Student: The target is a c-type cytochrome from Hyphomicrobiales, possibly just one domain, and the binder is a 69-residue minibinder.

Target sequence: MTIVFSDVKTILDRIIGDWEVEHGRAPQLSTHSDNFGWSNRAQLLNSTARGRRLIQPEFVGSADASEANLIRVLTNGLPFVPRMPAGGPFLSDEEILTIKTWIESGAPE

Starting design: SEEKRILVLSLMEKYLDGFEEYLKSITESDLEEFVNSVEDLSYEEVDDHFRDLRDYYKYGPESYDFFKR

Predicted structure:
Amino acid sequence: MTIVFSDVKTILDRIIGDWEVEHGRAPQLSTHSDNFGWSNRAQLLNSTARGRRLIQPEFVGSADASEANLIRVLTNGLPFVPRMPAGGPFLSDEEILTIKTWIESGAPE
Amino acid sequence: SEEKRILVLSLMEKYLDGFEEYLKSITESDLEEFVNSVEDLSYEEVDDHFRDLRDYYKYGPESYDFFKR
Repeated sequence: MTIVFSDVKTILDRIIGDWEVEHGRAPQLSTHSDNFGWSNRAQLLNSTARGRRLIQPEFVGSADASEANLIRVLTNGLPFVPRMPAGGPFLSDEEILTIKTWIESGAPE
Repeated sequence: SEEKRILVLSLMEKYLDGFEEYLKSITESDLEEFVNSVEDLSYEEVDDHFRDLRDYYKYGPESYDFFKR
């Protein structure tokens, strides 16, 4: 089974929607001065937040894809960053594995 | 850098109220990783980050936004 960008986008779009329902408001997606989002593959791969890449290029196509900032923050958080989405709901282990596998396989279209 | 590390330590102290339990769990490795991650941010940007994080732990997740890294 090949995981493509649209599979990843569907997961991320869904959790944003679930968050909005749970919290009764739209999230403030930080746009520090940078490109942040997942409207397309290129945008997600180039996304930054507070000066850091969500998906550092060295992890694309790598067995260490679990070390990408995006995966760490969805799984447990980063130092001084709580697990995302903040306050939940969180992605399932299966959904996180899907995104991780996409990165590991080279983040195909 | 040592300058950014000093800034981060000062902000940990500034926001200690309501944040203390979390700060006790921070390792030296966690601190180093965070300092490196904010190297290019201004004082104001790091201060905002700490205020938001302190508010999250003090008042709960409703005070903190999605994907605010």

How does this design sit?

Tutor: Binder Met12, Tyr22, Ile26, Phe34, Phe50 and Leu53 surround target Phe80, a loop residue. Binder Glu33 forms salt bridges with target Arg52 and Arg72, and binder Asp52 with target Arg50. The binder's C-terminal tail lays Phe66 and Phe67 against hydrophobic target residues, including Leu29 and Phe36. Every structure and binding effect here is a computational judgment from a structure prediction model, not a measurement.

Student: With this as the baseline, what does p.Leu23Ala+p.Asp30Trp+p.Glu62Tyr do to the binder?

Tutor: Predicted affinity falls sharply, and no reliable pose emerges. In the baseline, binder Asp30 rests on target Pro79, Leu23 grazes target Phe80, and the Glu62 backbone hydrogen-bonds to target Arg25. Tryptophan may crowd Pro79, but the three mutations cannot be separated.

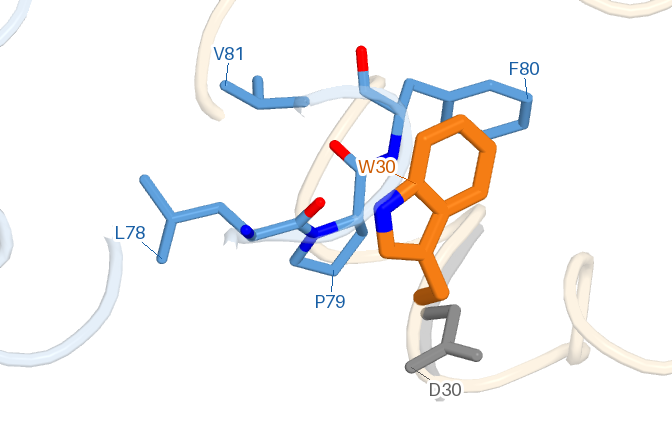
Binder p.Asp30Trp, overlaid on the earlier pose near target Pro79 and Phe80, with the old side chain gray, the new orange and target residues blue. Throughout, dashed lines are the polar contacts of just the one model drawn; the text follows the consensus of the predictions, so the two can differ.

Student: What about p.Phe34Gly+p.Leu41Ser+p.Phe50Ile?

Tutor: The score is essentially unchanged, so the baseline stays. Binder Gly34 only brushes target Phe80, Ile50 still packs against it, and Ser41 lets go of target Arg50. Binder Val8 and Leu31 replace Tyr22 and Ile26 against Phe80, suggesting that the pocket can repack.

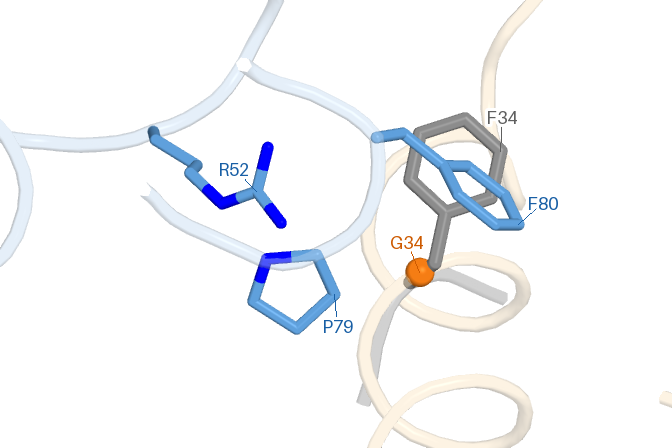
Binder p.Phe34Gly beside target Arg52, Pro79 and Phe80.

Student: And p.Gly18Pro+p.Phe34Met+p.Leu41Arg?

Tutor: This design is superior by the score and becomes the baseline. Binder Arg41, in a loop, packs on target Arg50 as leucine does but adds a hydrogen bond to its backbone, which may outweigh their like charges. Binder Met34 keeps the contact with target Phe80, Leu16 joins it, and Pro18 stays off the interface. No single mutation can be credited.

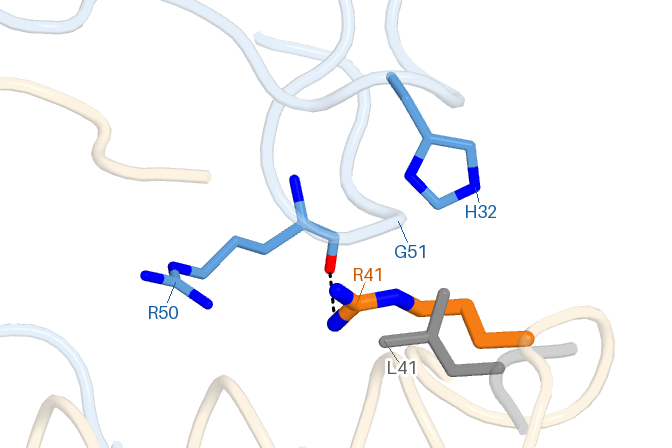
Binder p.Leu41Arg near target His32, Arg50 and Gly51.

Student: How does p.Met34Phe+p.Asp40Asn fare?

Tutor: It is computed to be unfavorable. Binder position 34, in the third helix, touches target Phe80 either way, and position 40 has no steady contact. Binder Leu16 leaves Phe80 and Glu33 loses its salt bridge to target Arg52, so the cost may be indirect.

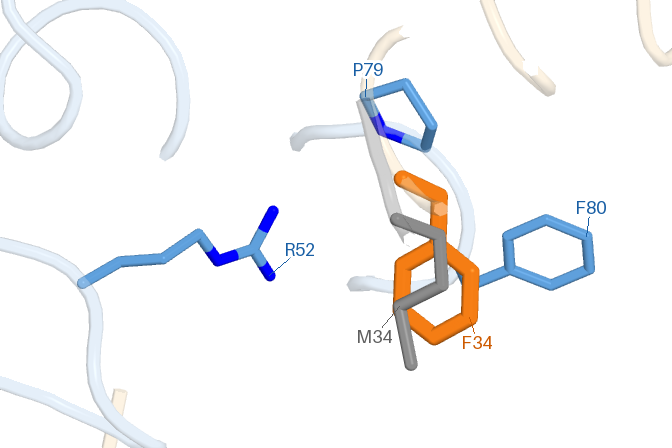
Binder p.Met34Phe beside target Arg52, Pro79 and Phe80.

Student: What happens with p.Glu2Lys+p.Arg69Ile?

Tutor: Predicted affinity rises, and both mutations enter the baseline. The binder's terminal Arg69 offers only a backbone hydrogen bond to target Arg50. Ile69 instead nestles among target Ala49, Leu54, Val73, Val81 and Met84, its backbone bonding to target Arg52. That greasy patch should suit a branched hydrocarbon better than a charge. Binder Lys2 is away from the interface, making Ile69 the likelier cause.

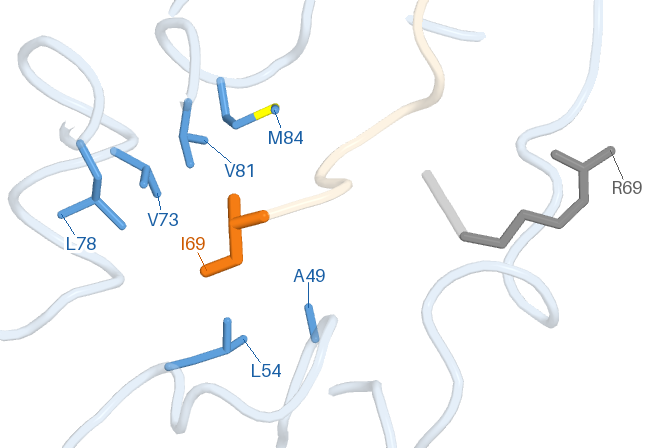
Binder p.Arg69Ile among target Ala49, Leu54, Val73 and Val81, with the old binder overlaid on the new pose.

Student: And p.Phe67Leu+p.Ile69Phe?

Tutor: Predicted affinity holds level, and the baseline stands. Binder Leu67 keeps target Phe36 and Met84 and adds Trp38, but loses Leu70, Val73 and Leu74. Binder Phe69 occupies much the same patch as isoleucine. These tail sites apparently accept other hydrophobic shapes.

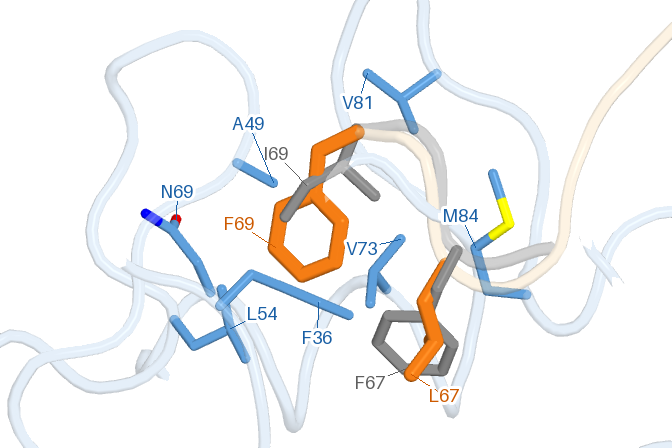
Binder p.Phe67Leu+p.Ile69Phe near target Phe36, Leu54, Val73 and Met84.

Student: What about p.Glu33Leu+p.Tyr56His+p.Ile69Phe?

Tutor: It is far inferior by the score, with no dependable pose. Binder Leu33 cannot keep glutamate's salt bridge to target Arg72, and His56 offers a smaller, more polar ring where tyrosine covers target Pro82. Since Phe69 is tolerated in the previous design, suspicion leans toward those two.

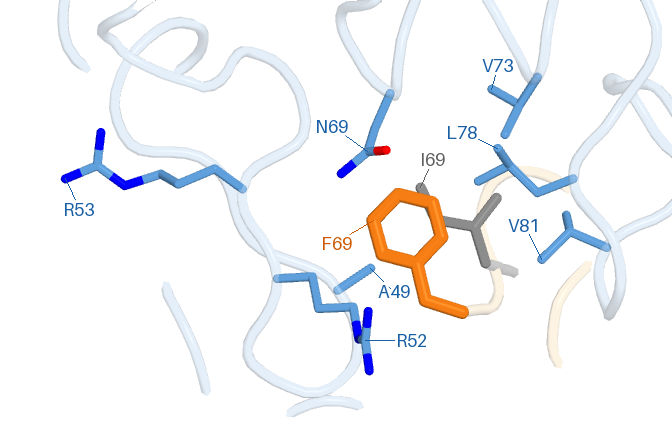
Binder p.Ile69Phe near target Ala49, Val73, Leu78 and Val81.

Student: And p.Arg41Glu+p.Tyr56Ala+p.Asp65Glu+p.Lys68Gln?

Tutor: This is computed to be strongly unfavorable, and the placement becomes uncertain. Binder Glu41 lacks arginine's donors for the target Arg50 backbone, and Ala56 removes the ring on target Pro82. The tail mutations alter binder Asp65, paired with target Arg25, and Lys68, lying along target Thr31, His32 and Arg50. Any could contribute.

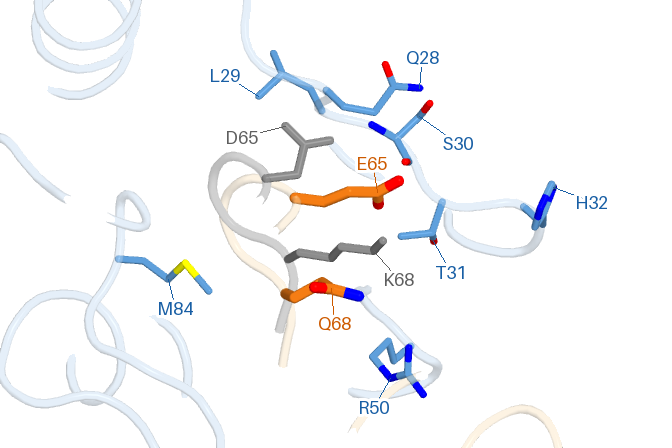
Binder p.Asp65Glu+p.Lys68Gln near target Gln28, Thr31, His32 and Arg50.

Student: How about p.Arg41Asp+p.Asp52Trp+p.Phe67Tyr?

Tutor: Predicted affinity falls steeply, leaving no trustworthy pose. Binder Arg41 and Asp52 both engage target Arg50, and neither replacement can bond in the same way. Binder Tyr67 would also bring a hydroxyl toward target Phe36, Leu70 and Leu74, where burying it is probably costly.

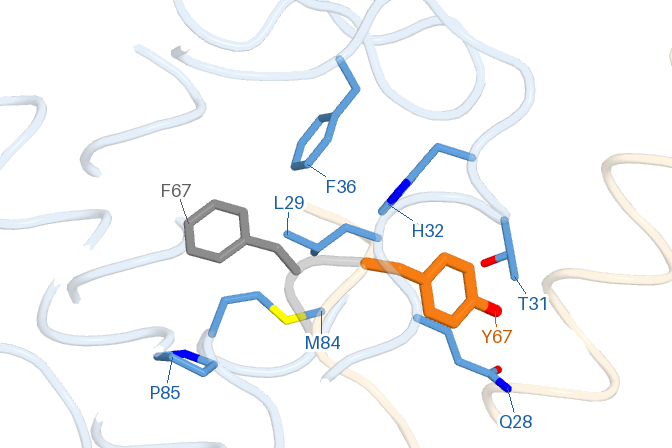
Binder p.Phe67Tyr near target His32, Phe36 and Met84.

Student: What does p.Tyr64Ser+p.Phe66His do?

Tutor: The score scarcely moves, and neither mutation is kept. Binder Ser64 gives up tyrosine's hydrogen bond to target Arg50 and its packing on Pro82, Met84 and Ala86. Binder His66 touches target Thr31 instead of the hydrophobic patch around Trp19. The contacts do not explain why such losses cost so little.

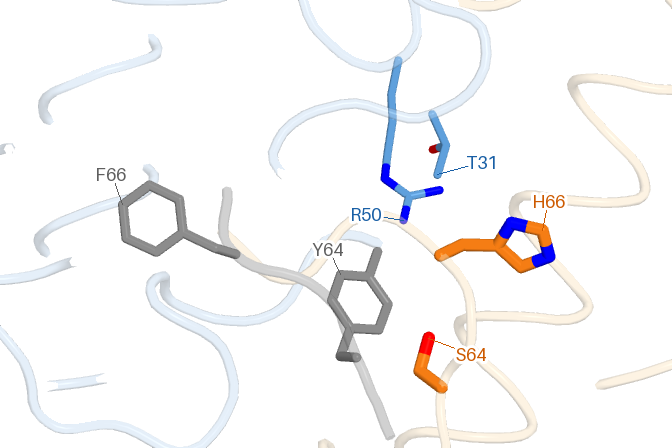
Binder p.Tyr64Ser+p.Phe66His near target Thr31 and Arg50, with the old binder overlaid on the new pose.

Student: And p.Glu33Arg+p.Lys68Asn?

Tutor: That design is much inferior by the score and has no convincing pose. Binder Arg33 would face target Arg72 with a like charge, plausibly turning attraction into repulsion. Binder Asn68 also shortens the side chain lying along target His32 and Arg50.

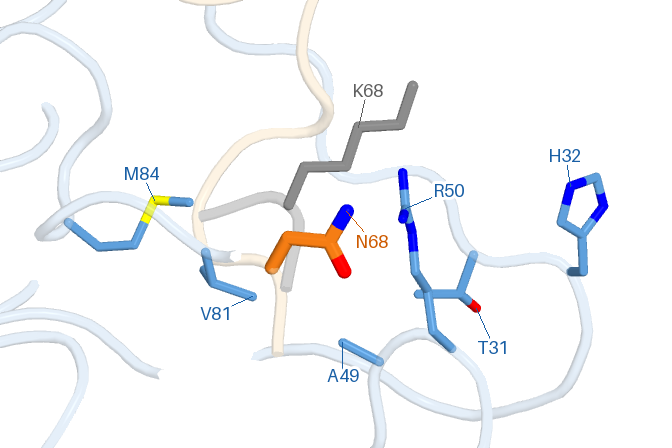
Binder p.Lys68Asn near target Thr31, His32 and Arg50.

Student: What about p.Leu53Val+p.Ile69Val?

Tutor: Predicted affinity falls a long way. Binder Val53 still touches target Phe80, but binder Met12 loses it. Binder Val69 no longer reaches target Val81 or Met84, and the backbones of binder Phe66 and Phe67 release target His32. Shorter side chains may underfill both sites, and valine is also less suited to the helix at 53.

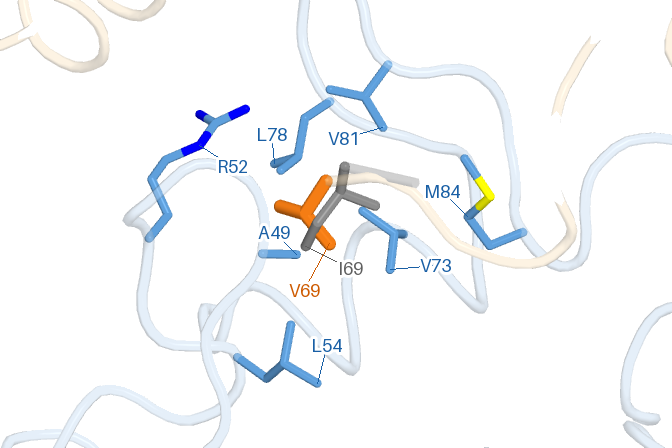
Binder p.Ile69Val among target Ala49, Leu54, Val73, Val81 and Met84.

Student: And p.Asp30Pro+p.Asp65Asn+p.Phe67Leu+p.Lys68Arg?

Tutor: It is computed to be very unfavorable, without a settled pose. Proline could distort the binder helix where Asp30 meets target Pro79. Binder Asn65 removes the charge paired with target Arg25, and Arg68 keeps a positive charge near target Arg50. Binder Leu67, tolerated earlier, is a weaker suspect.

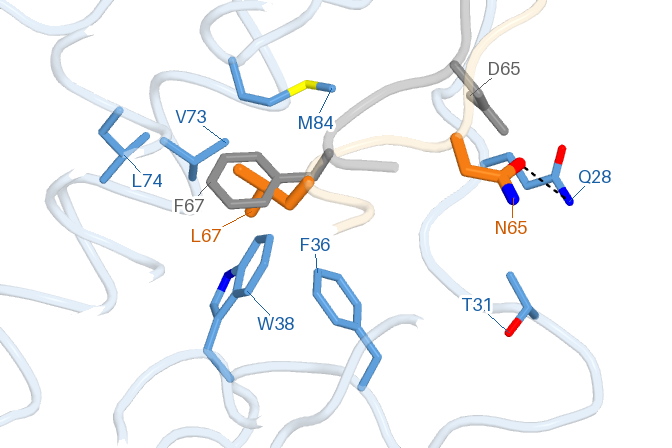
Binder p.Asp65Asn+p.Phe67Leu near target Gln28, Phe36, Trp38 and Met84.

Student: How does p.Met12Trp+p.Glu33Arg+p.Phe50Tyr+p.Tyr64Trp fare?

Tutor: Predicted affinity falls heavily, and no pose is credible. Binder Trp12 and Tyr50 may overfill the pocket around target Phe80, while Trp64 enlarges the ring on target Pro82. Binder Arg33 again opposes target Arg72, though its share is unknown.

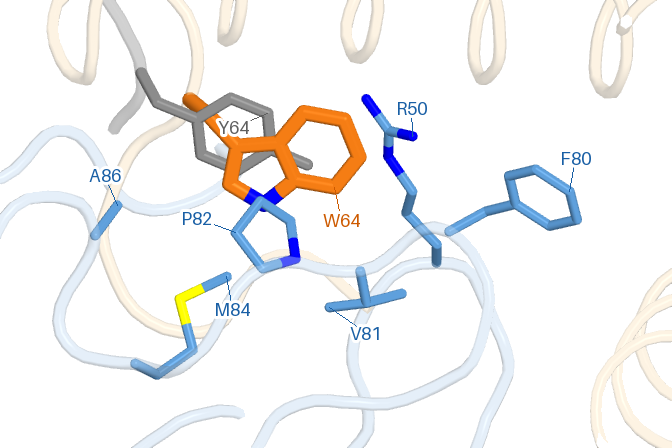
Binder p.Tyr64Trp near target Arg50, Pro82, Met84 and Ala86.

Student: And p.Glu62Pro+p.Tyr64Leu?

Tutor: This is computed to be about neutral, so the baseline remains. Binder Pro62 preserves the backbone hydrogen bond to target Arg25, while Leu64 only skims target Met84 and Ala86. The tail also loses its backbone bonds to target His32. As with serine, the ring at binder position 64 seems dispensable.

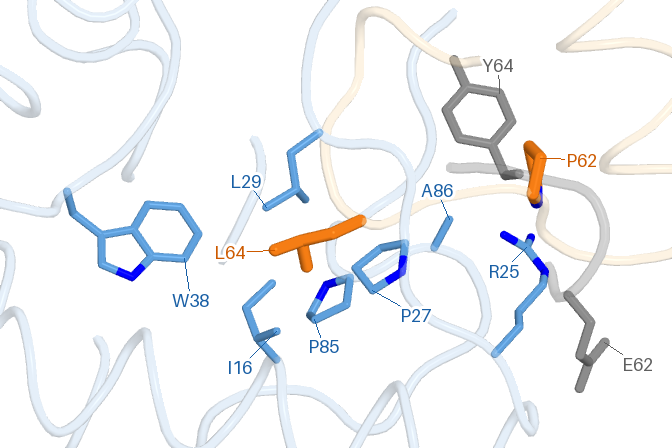
Binder p.Glu62Pro+p.Tyr64Leu near target Arg25, Pro85 and Ala86, with the old binder overlaid on the new pose.

Student: What about p.Phe19Met+p.Met34Phe+p.Val46Ile+p.Asp48Glu?

Tutor: It is superior by the score, and all four mutations join the baseline. Binder Phe34 packs on target Arg52 as well as Phe80, and binder Leu23 now presses on Phe80. Binder Met19 and Ile46 make no steady contact, and Glu48, like aspartate, just grazes target Arg50. Phe34 also appears in an inferior design, so context seems to matter, perhaps through the binder's internal packing.

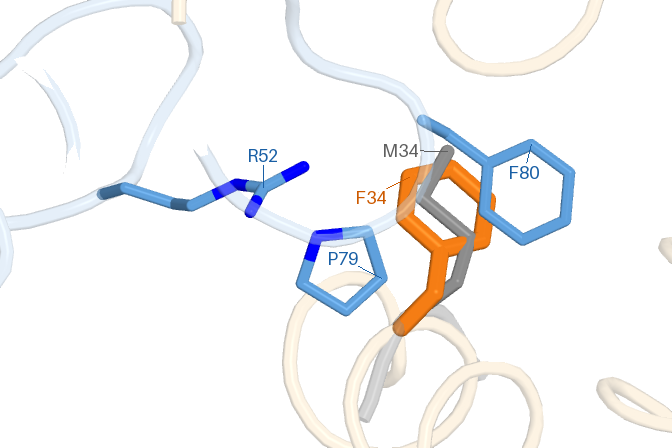
Binder p.Met34Phe next to target Arg52, Pro79 and Phe80.

Student: And p.Glu62Asp+p.Tyr64Phe+p.Phe67Asp?

Tutor: Predicted affinity falls. Binder Asp62 gains a hydrogen bond to target His23, while Phe64 loses the one to target Arg50. Binder Asp67 abandons target Phe36, Leu70, Val73, Leu74 and Met84 for Leu29 and Ser30. A carboxylate suits that hydrophobic pocket poorly, making it the likeliest cause.

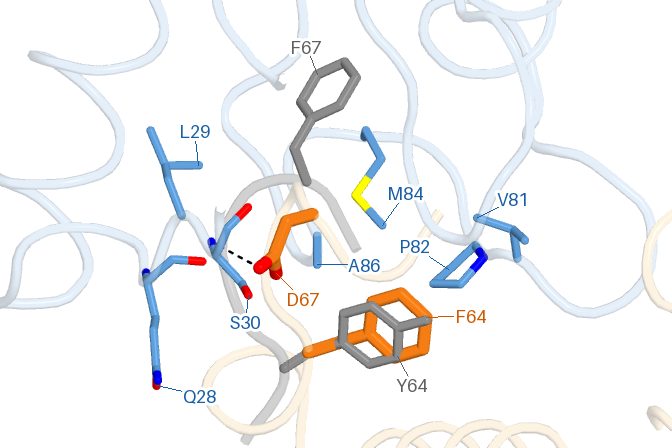
Binder p.Tyr64Phe+p.Phe67Asp near target Leu29, Ser30, Pro82 and Met84, with the old binder overlaid on the new pose.

Student: What does p.Asp65Ala+p.Phe66Met do?

Tutor: It is computed to be favorable and becomes the baseline. Binder Ala65 sheds aspartate's hydrogen bonds to target Gln28 and Thr31 but still touches Gln28. Binder Met66 keeps target Trp19, Pro27 and Pro85, trades Ile16, Phe36 and Trp38 for Leu29, Met84 and Ala86, and bonds backbone to backbone with target Gln28 and Ser30. A flexible side chain beside a small one may help the tail settle.

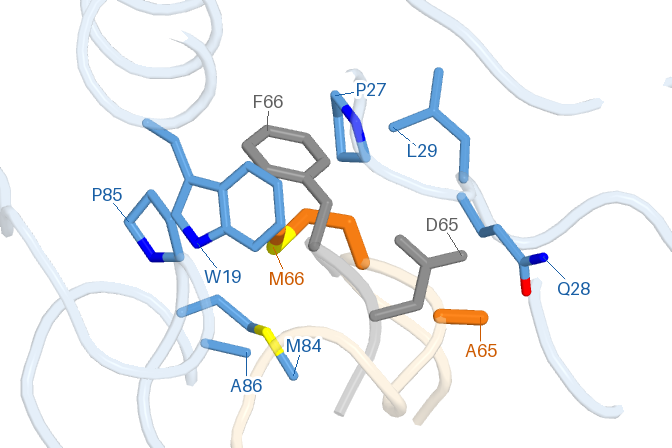
Binder p.Asp65Ala+p.Phe66Met near target Trp19, Pro27, Gln28, Leu29 and Pro85.

Student: Which design is best overall?

Tutor: That last one, which is far superior to the start by the score and has a confidently predicted interface.

Final design: SKEKRILVLSLMEKYLDPMEEYLKSITESDLEEFVNSVEDRSYEEIDEHFRDLRDYYKYGPESYAMFKI

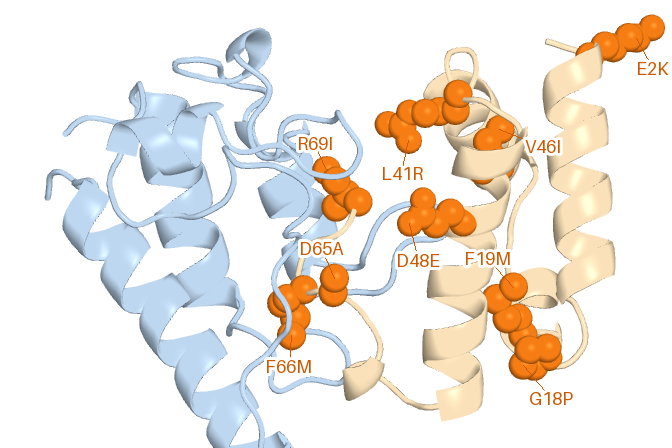
The final complex, with the target pale blue, the binder pale orange and side chains that differ from the start as orange spheres.

Student: So what does this target want from a binder?

Tutor: The predictions favor a hydrophobic pocket around target Phe80, lined by binder Met12, Tyr22, Leu23, Ile26, Phe34, Phe50 and Leu53, with Tyr56 on target Pro82. They also favor a hydrophobic tail: methionine at 66 after a small residue, phenylalanine or leucine at 67, and isoleucine or phenylalanine at 69. Binder position 64 is forgiving. Among polar contacts, they favor binder Glu33 facing target Arg72, and binder Arg41, Asp52 and Lys68 around target Arg50.

They argue against removing the acid at binder 33, putting one at 41 or 67, placing tryptophan or proline at 30, and shrinking 53 and 69 together. All these mutations come in combinations, so each individual preference remains an inference.